Side-chain substitutions in a minibinder against a RelE/ParE family toxin

A lysine near the end of a target helix stands out in this site, since the starting binder reaches it from its first strand, its first helix and both chain ends. The target is a type II toxin-antitoxin system toxin of the RelE/ParE family from Lactobacillaceae, and the binder has 90 residues. All structures and binding effects here come from computation, not experiment.

Target sequence: MGLSETQIKKFIRLINKTVISLKFYPNRFSDITSLYGFSKLTRRILIGKKYAIFYRVNKNQQIVQIGSLVQQKQVKVNF

Starting binder: YKLKFQANKAKVGKVNPKEIKKLKGIVKSVLDEIAKDKKEIEKALAGEGEGPDDDEINSDFDDLSDDEADILATALQLFFEMLANRSDEQ

Modelled complex:
């Protein structure tokens, strides 16, 4: 197997740190609403070359909603 | 801001059931480790001004094979599912 337990844990910690940073810097990643045809403002974190995480910022409720993990090549995605 | 997670449908590549079971154990372990340090992580990030560098994600994980990327994506999906099940107190 190409990935060790240590490498998997390192990855999860890095993503967790990145996601937690959205509590303080919710707009740090690109707005891709128009690119994907979403009806609500949606942003994307690129995860390597194959995957991405969508998220949305609700300013009124002060919530960052973490959405789906998707493949970057997908044309139709649900949040 | 507060973070909210949702239960995600699996939209990742195929990982066999034995690997998924192994990944669940690994992800559970790291989730418990992270829970102990949550306040310290948030405190450190609040002080940085610009947040973590995007290069950390890309530099470590650009050269992954498709199979490796699928394994990490599955682990991450399991992680978010566990977070969604625990409460949005995060």

The binder's short strand pairs with target Gln62 to Ile66, its helices lie against the target helix running from Glu5 to Phe24, and an acidic loop links them. Every substitution is in the binder, and each variant is compared with the baseline, the best design so far.

Phe5Leu with Gly51Ser is predicted to be deleterious. Just past the binder's strand, Phe5 spans target Val19 and Ile66, whereas the smaller leucine reaches only Ile66. Ser51 sits more firmly against target Tyr25 than glycine does. Reduced hydrophobic cover may be the cost.

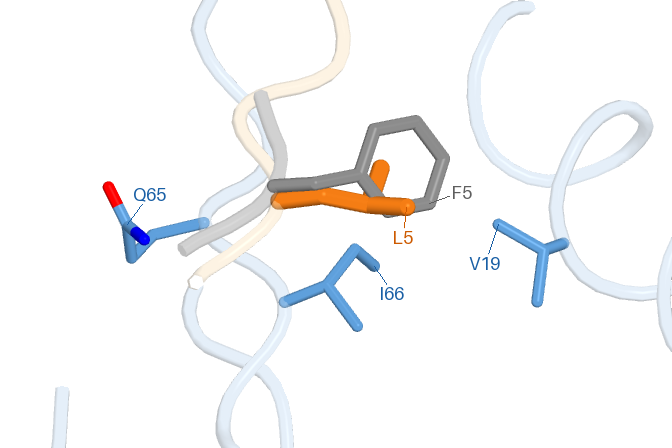
Phe5Leu beside target Val19, Gln65 and Ile66, with the old side chain gray, the new one orange and target residues blue. Only one of the repeated predictions is pictured each time, with dashes for its possible hydrogen bonds; the text goes by what most predictions agree on, which may be fewer bonds.

Lys4His with Phe5Leu also ranks lower. Histidine preserves the strand pairing with target Val64 and Ile66 but drops a backbone hydrogen bond to Gln65, and leucine again misses Val19. The shared leucine is a suspect, though it is never tested alone.

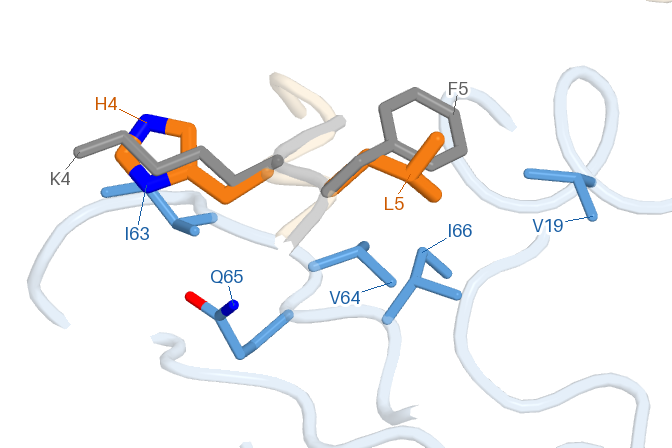
Lys4His and Phe5Leu with target Val19 and Ile63 to Ile66.

Glu33Phe with Asp66Asn is predicted to be neutral. The first helix gives up its salt bridges from Glu33 to target Lys9 and Arg13, but binder Asp37 picks up Arg13, perhaps compensating. Binder position 66 only grazes the target either way. The baseline stays.

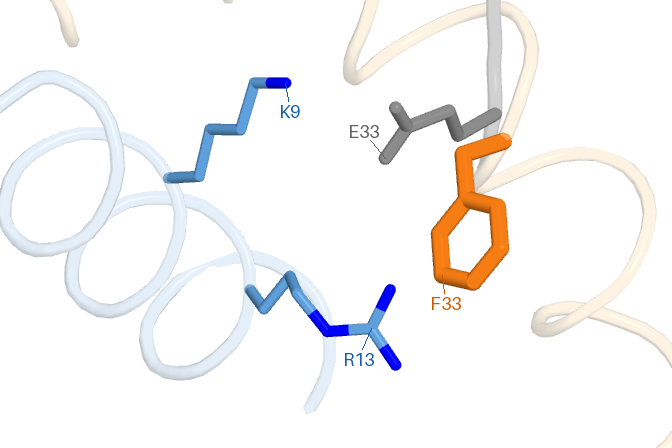
Glu33Phe near target Lys9 and Arg13.

Glu56Gly with Phe80Asn is predicted to be beneficial and becomes the baseline. In the linking loop, Glu56 rests on target Leu14, while glycine only brushes Phe29, Ile45 and Leu46. In the second helix, Asn80 trades phenylalanine's contacts with target Val19, Ile53 and Ile66 for Leu69. Binder Ile57 now forms backbone hydrogen bonds with target Leu46 and Gly48, so glycine's flexibility may let the loop settle, although neither substitution is isolated.

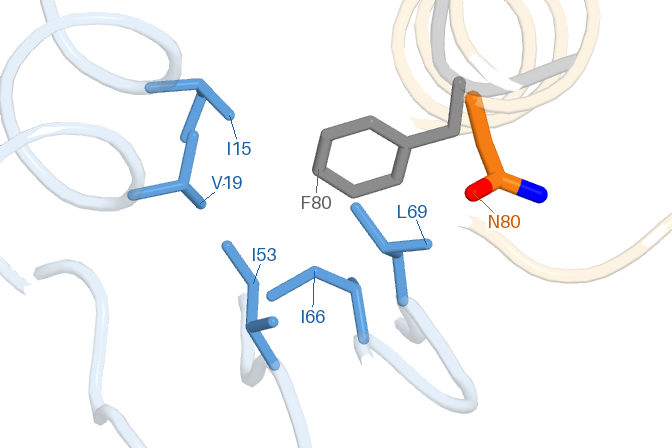
Phe80Asn among target Ile15, Val19, Ile53, Ile66 and Leu69.

With Ile57Glu and Ala69Gly, predicted binding is much weaker. Ile57 nestles among target Leu14, Thr18, Phe29 and Ile47; glutamate retains only Leu14 and loses the backbone pairing. A charge probably suits this largely nonpolar patch poorly. Gly69 keeps a backbone hydrogen bond to target Tyr51 and adds one to Gln71, but may destabilize the second helix.

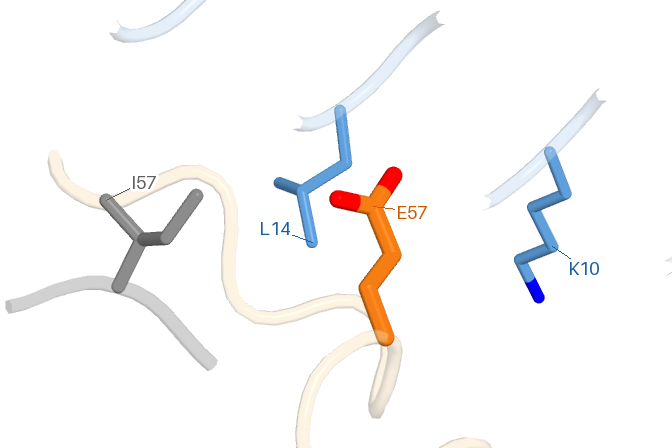
Ile57Glu near target Lys10 and Leu14, with the old binder laid onto the new pose.

Tyr1Gln with Gly56Glu ranks far lower. The terminal tyrosine lies across target Lys23, Pro26, Val57 and Gln62 to Val64. Glutamine holds only Lys23, and binder Lys2 loses its pairing with target Gln62. The restored Glu56 touches target Gly48. Both a frayed strand and a stiffer loop are plausible causes.

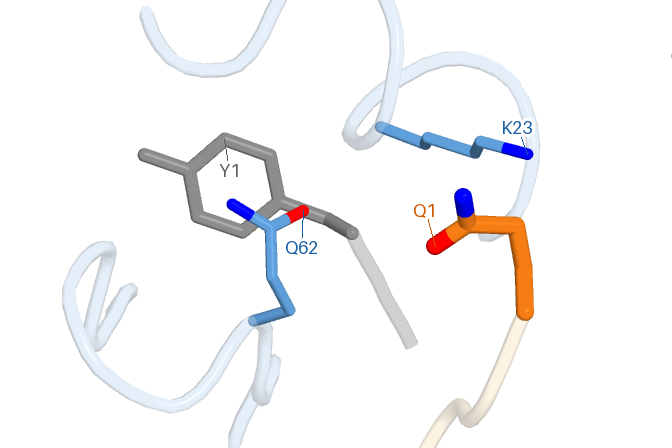
Tyr1Gln near target Lys23 and Gln62, with the old binder laid onto the new pose.

Tyr1Lys with Leu76Phe is predicted to be deleterious. Lys1 finds no lasting contact, and binder Lys2 comes unpaired from target Gln62 and Val64. In the second helix, the bulkier Phe76 keeps target Ile15 but exchanges Phe11, Tyr51 and Leu69 for Ile53 and Ile66. The loosened strand may again contribute.

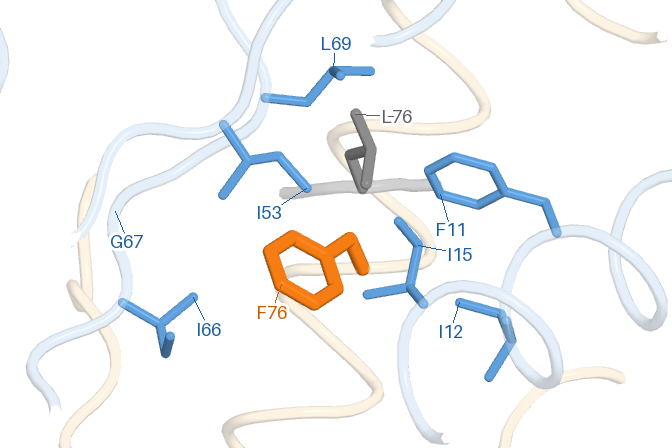
Leu76Phe among target Phe11, Ile12, Ile15, Ile53, Ile66 and Leu69.

Leu45Ile with Asp54Glu ranks higher, and both are carried forward. Near the end of the first helix, isoleucine stays against target Lys17, Ile20 and Ser21 but leaves Phe24. In the loop, Glu54 keeps backbone hydrogen bonds with target Ser30 while giving up Phe29 and all contact with Arg28, including a salt bridge. These losses do not explain the gain.

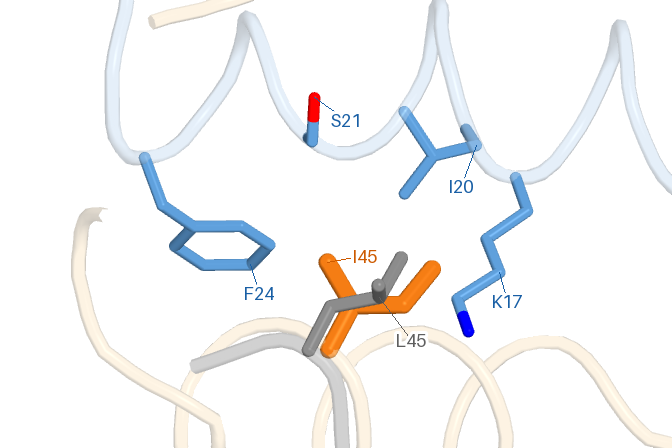
Leu45Ile beside target Lys17, Ile20, Ser21 and Phe24.

For Leu31Lys with Ala46Val, predicted binding is much weaker. Leu31 only skims target Ile12, and lysine makes no stable contact. Val46 still meets target Phe24 but loses alanine's backbone hydrogen bond to Tyr25. Such modest changes hint at a cost within the binder's first helix, where branched valine is less favorable than alanine.

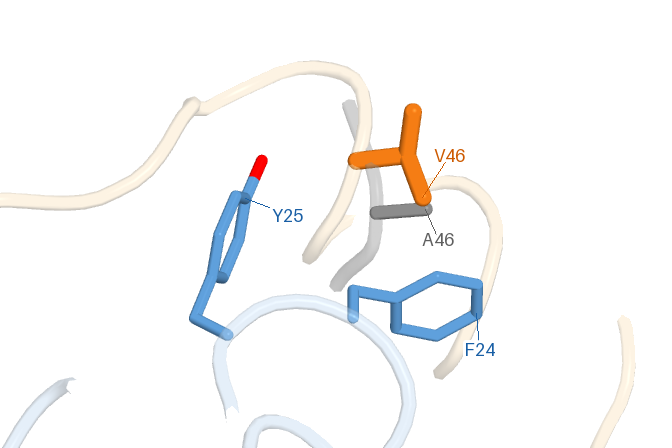
Ala46Val beside target Phe24 and Tyr25.

Tyr1Asp with Leu64Arg is predicted to be strongly deleterious. Aspartate is only faintly in touch with target Lys23 and Gln61, and binder Lys2 again loses its pairing. In the loop, Arg64 leaves target Tyr51 for Leu3 and a backbone hydrogen bond to Lys50. A small charged group seems a poor replacement for the broad tyrosine ring.

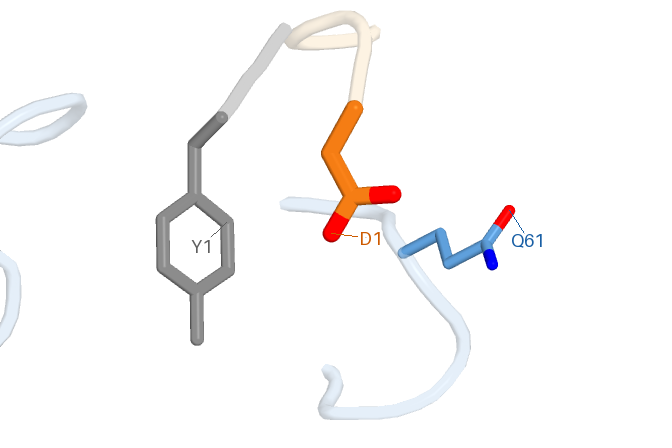
Tyr1Asp near target Gln61, with the old binder laid onto the new pose.

Asp60Gly with Ala73Val ranks far lower. Glycine removes the loop's salt bridge to target Lys10. Val73, in the second helix, adds target Tyr51 to alanine's contact with Gln71. The lost charge pair, crowding by valine, or both could be responsible.

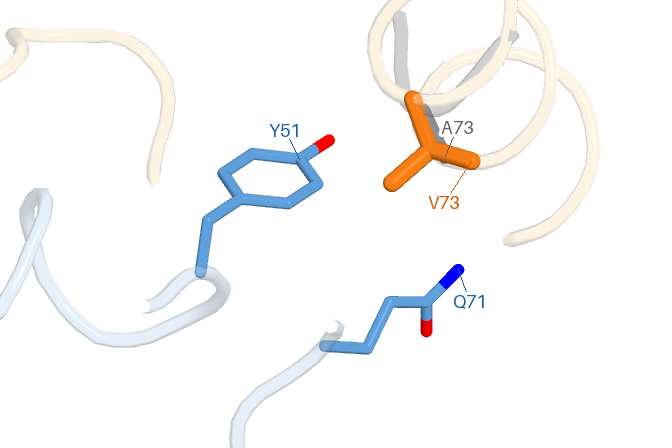
Ala73Val beside target Tyr51 and Gln71.

Ile57Val with Phe79Leu gives weaker predicted binding. Valine preserves the backbone pairing and most of isoleucine's contacts but falls short of target Thr18. Leu79 meets target Ile12, Ile15 and Asn16, as phenylalanine does. Both side chains shrink, which suggests that these sites prefer to be well filled.

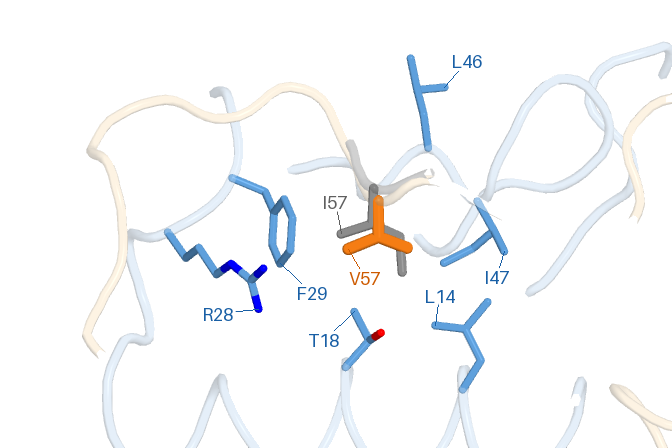
Ile57Val among target Leu14, Thr18, Phe29, Leu46 and Ile47.

Tyr1Asp with Val27Leu ranks far lower. Aspartate has no persistent contact, and binder Lys2 is unpaired once more. Leu27 touches target Ile12 just as valine does, so the evidence points toward position 1.

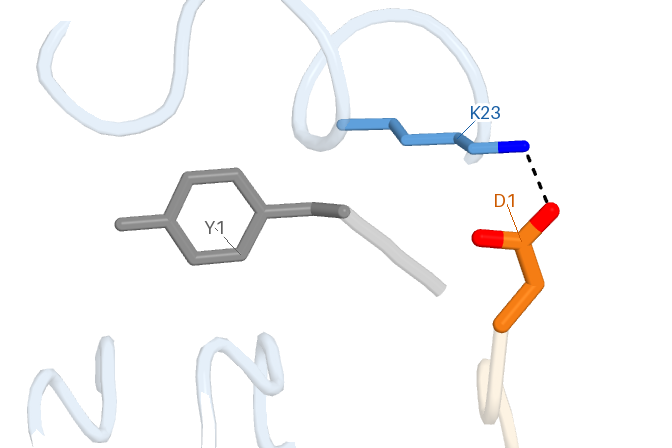
Tyr1Asp near target Lys23, with the old binder laid onto the new pose.

Tyr1Val with Gly49Ser is predicted to be neutral, leaving the baseline unchanged. Valine touches only target Lys23 and Gln62, yet binder Lys2 stays paired. Ser49 loses glycine's backbone hydrogen bond to target Tyr25, and binder Glu48 supplies one instead. Position 1 may therefore need a strand-friendly, largely nonpolar residue more than an aromatic ring.

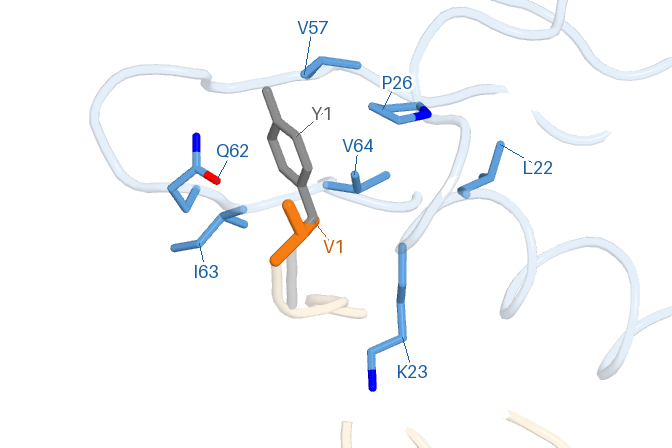
Tyr1Val near target Lys23, Pro26, Val57 and Gln62 to Val64.

With Gln6Leu and Ala73Glu, predicted binding is much weaker. Leu6 turns a glancing contact into packing against target Gln65 and Ile66, with backbone pairing to the latter. Glu73 touches target Leu69 and hydrogen bonds to Gln71. Elsewhere, binder Leu3 slips off target Ile20. The new contacts do not explain the drop, but both larger residues tried at position 73 accompany large losses, suggesting limited room.

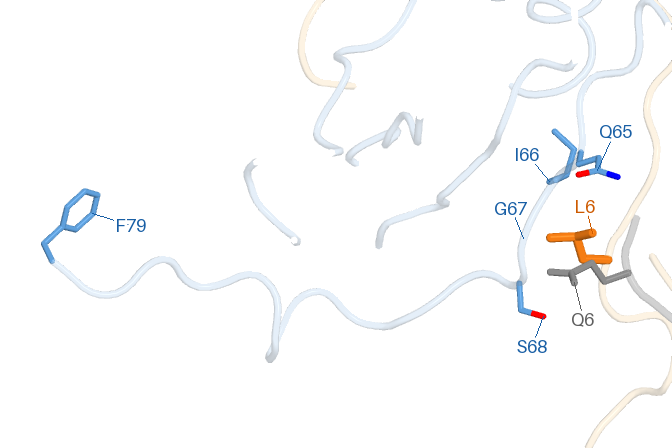
Gln6Leu beside target Gln65 to Ser68 and Phe79.

Lys4Thr with Asp62Trp is predicted to be strongly deleterious. Threonine maintains the strand pairing but loses target Gln65. In the loop, Asp62 touches target Gly48 and Lys49 and hydrogen bonds to the Lys49 backbone; tryptophan merely leans on Lys49. A bulky ring probably fits this polar spot badly, though the shortened side chain at position 4 may share the blame.

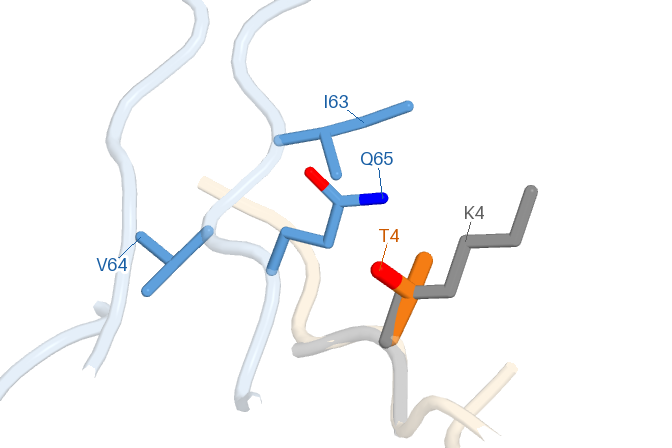
Lys4Thr beside target Ile63, Val64 and Gln65.

The best design carries Leu45Ile, Asp54Glu, Glu56Gly and Phe80Asn. It ranks far higher than the start, and its interface is predicted with confidence.

Final binder: YKLKFQANKAKVGKVNPKEIKKLKGIVKSVLDEIAKDKKEIEKAIAGEGEGPDEDGINSDFDDLSDDEADILATALQLFNEMLANRSDEQ

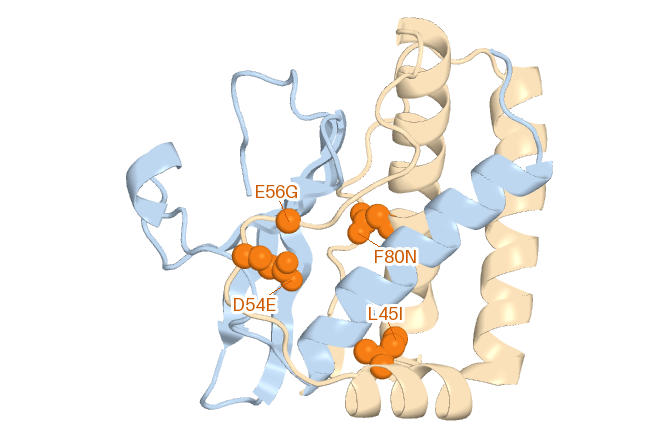
The final complex, with the target pale blue, the binder pale orange and side chains that differ from the start as orange spheres.

The predictions favor a binder that pairs with target Gln62 to Ile66, with tyrosine or possibly valine at position 1, followed by Leu3, Lys4 and Phe5. In the linking loop they favor flexible Gly56 and a full-sized hydrophobic Ile57, whose backbone pairs with target Leu46 and Gly48. Binder Asp60 matches target Lys10, and Asp62 bonds to the Lys49 backbone. Along the target helix, they favor nonpolar cover from binder Ile45, Leu72, Leu76 and Phe79, with small alanines at 46 and 73, while the salt bridges from Glu33 appear replaceable.

Since all substitutions come in pairs, these preferences remain inferences. The predictions weigh against charged residues or glutamine at binder position 1, a charge or a smaller side chain at 57, and added bulk at 46, 62 or 73.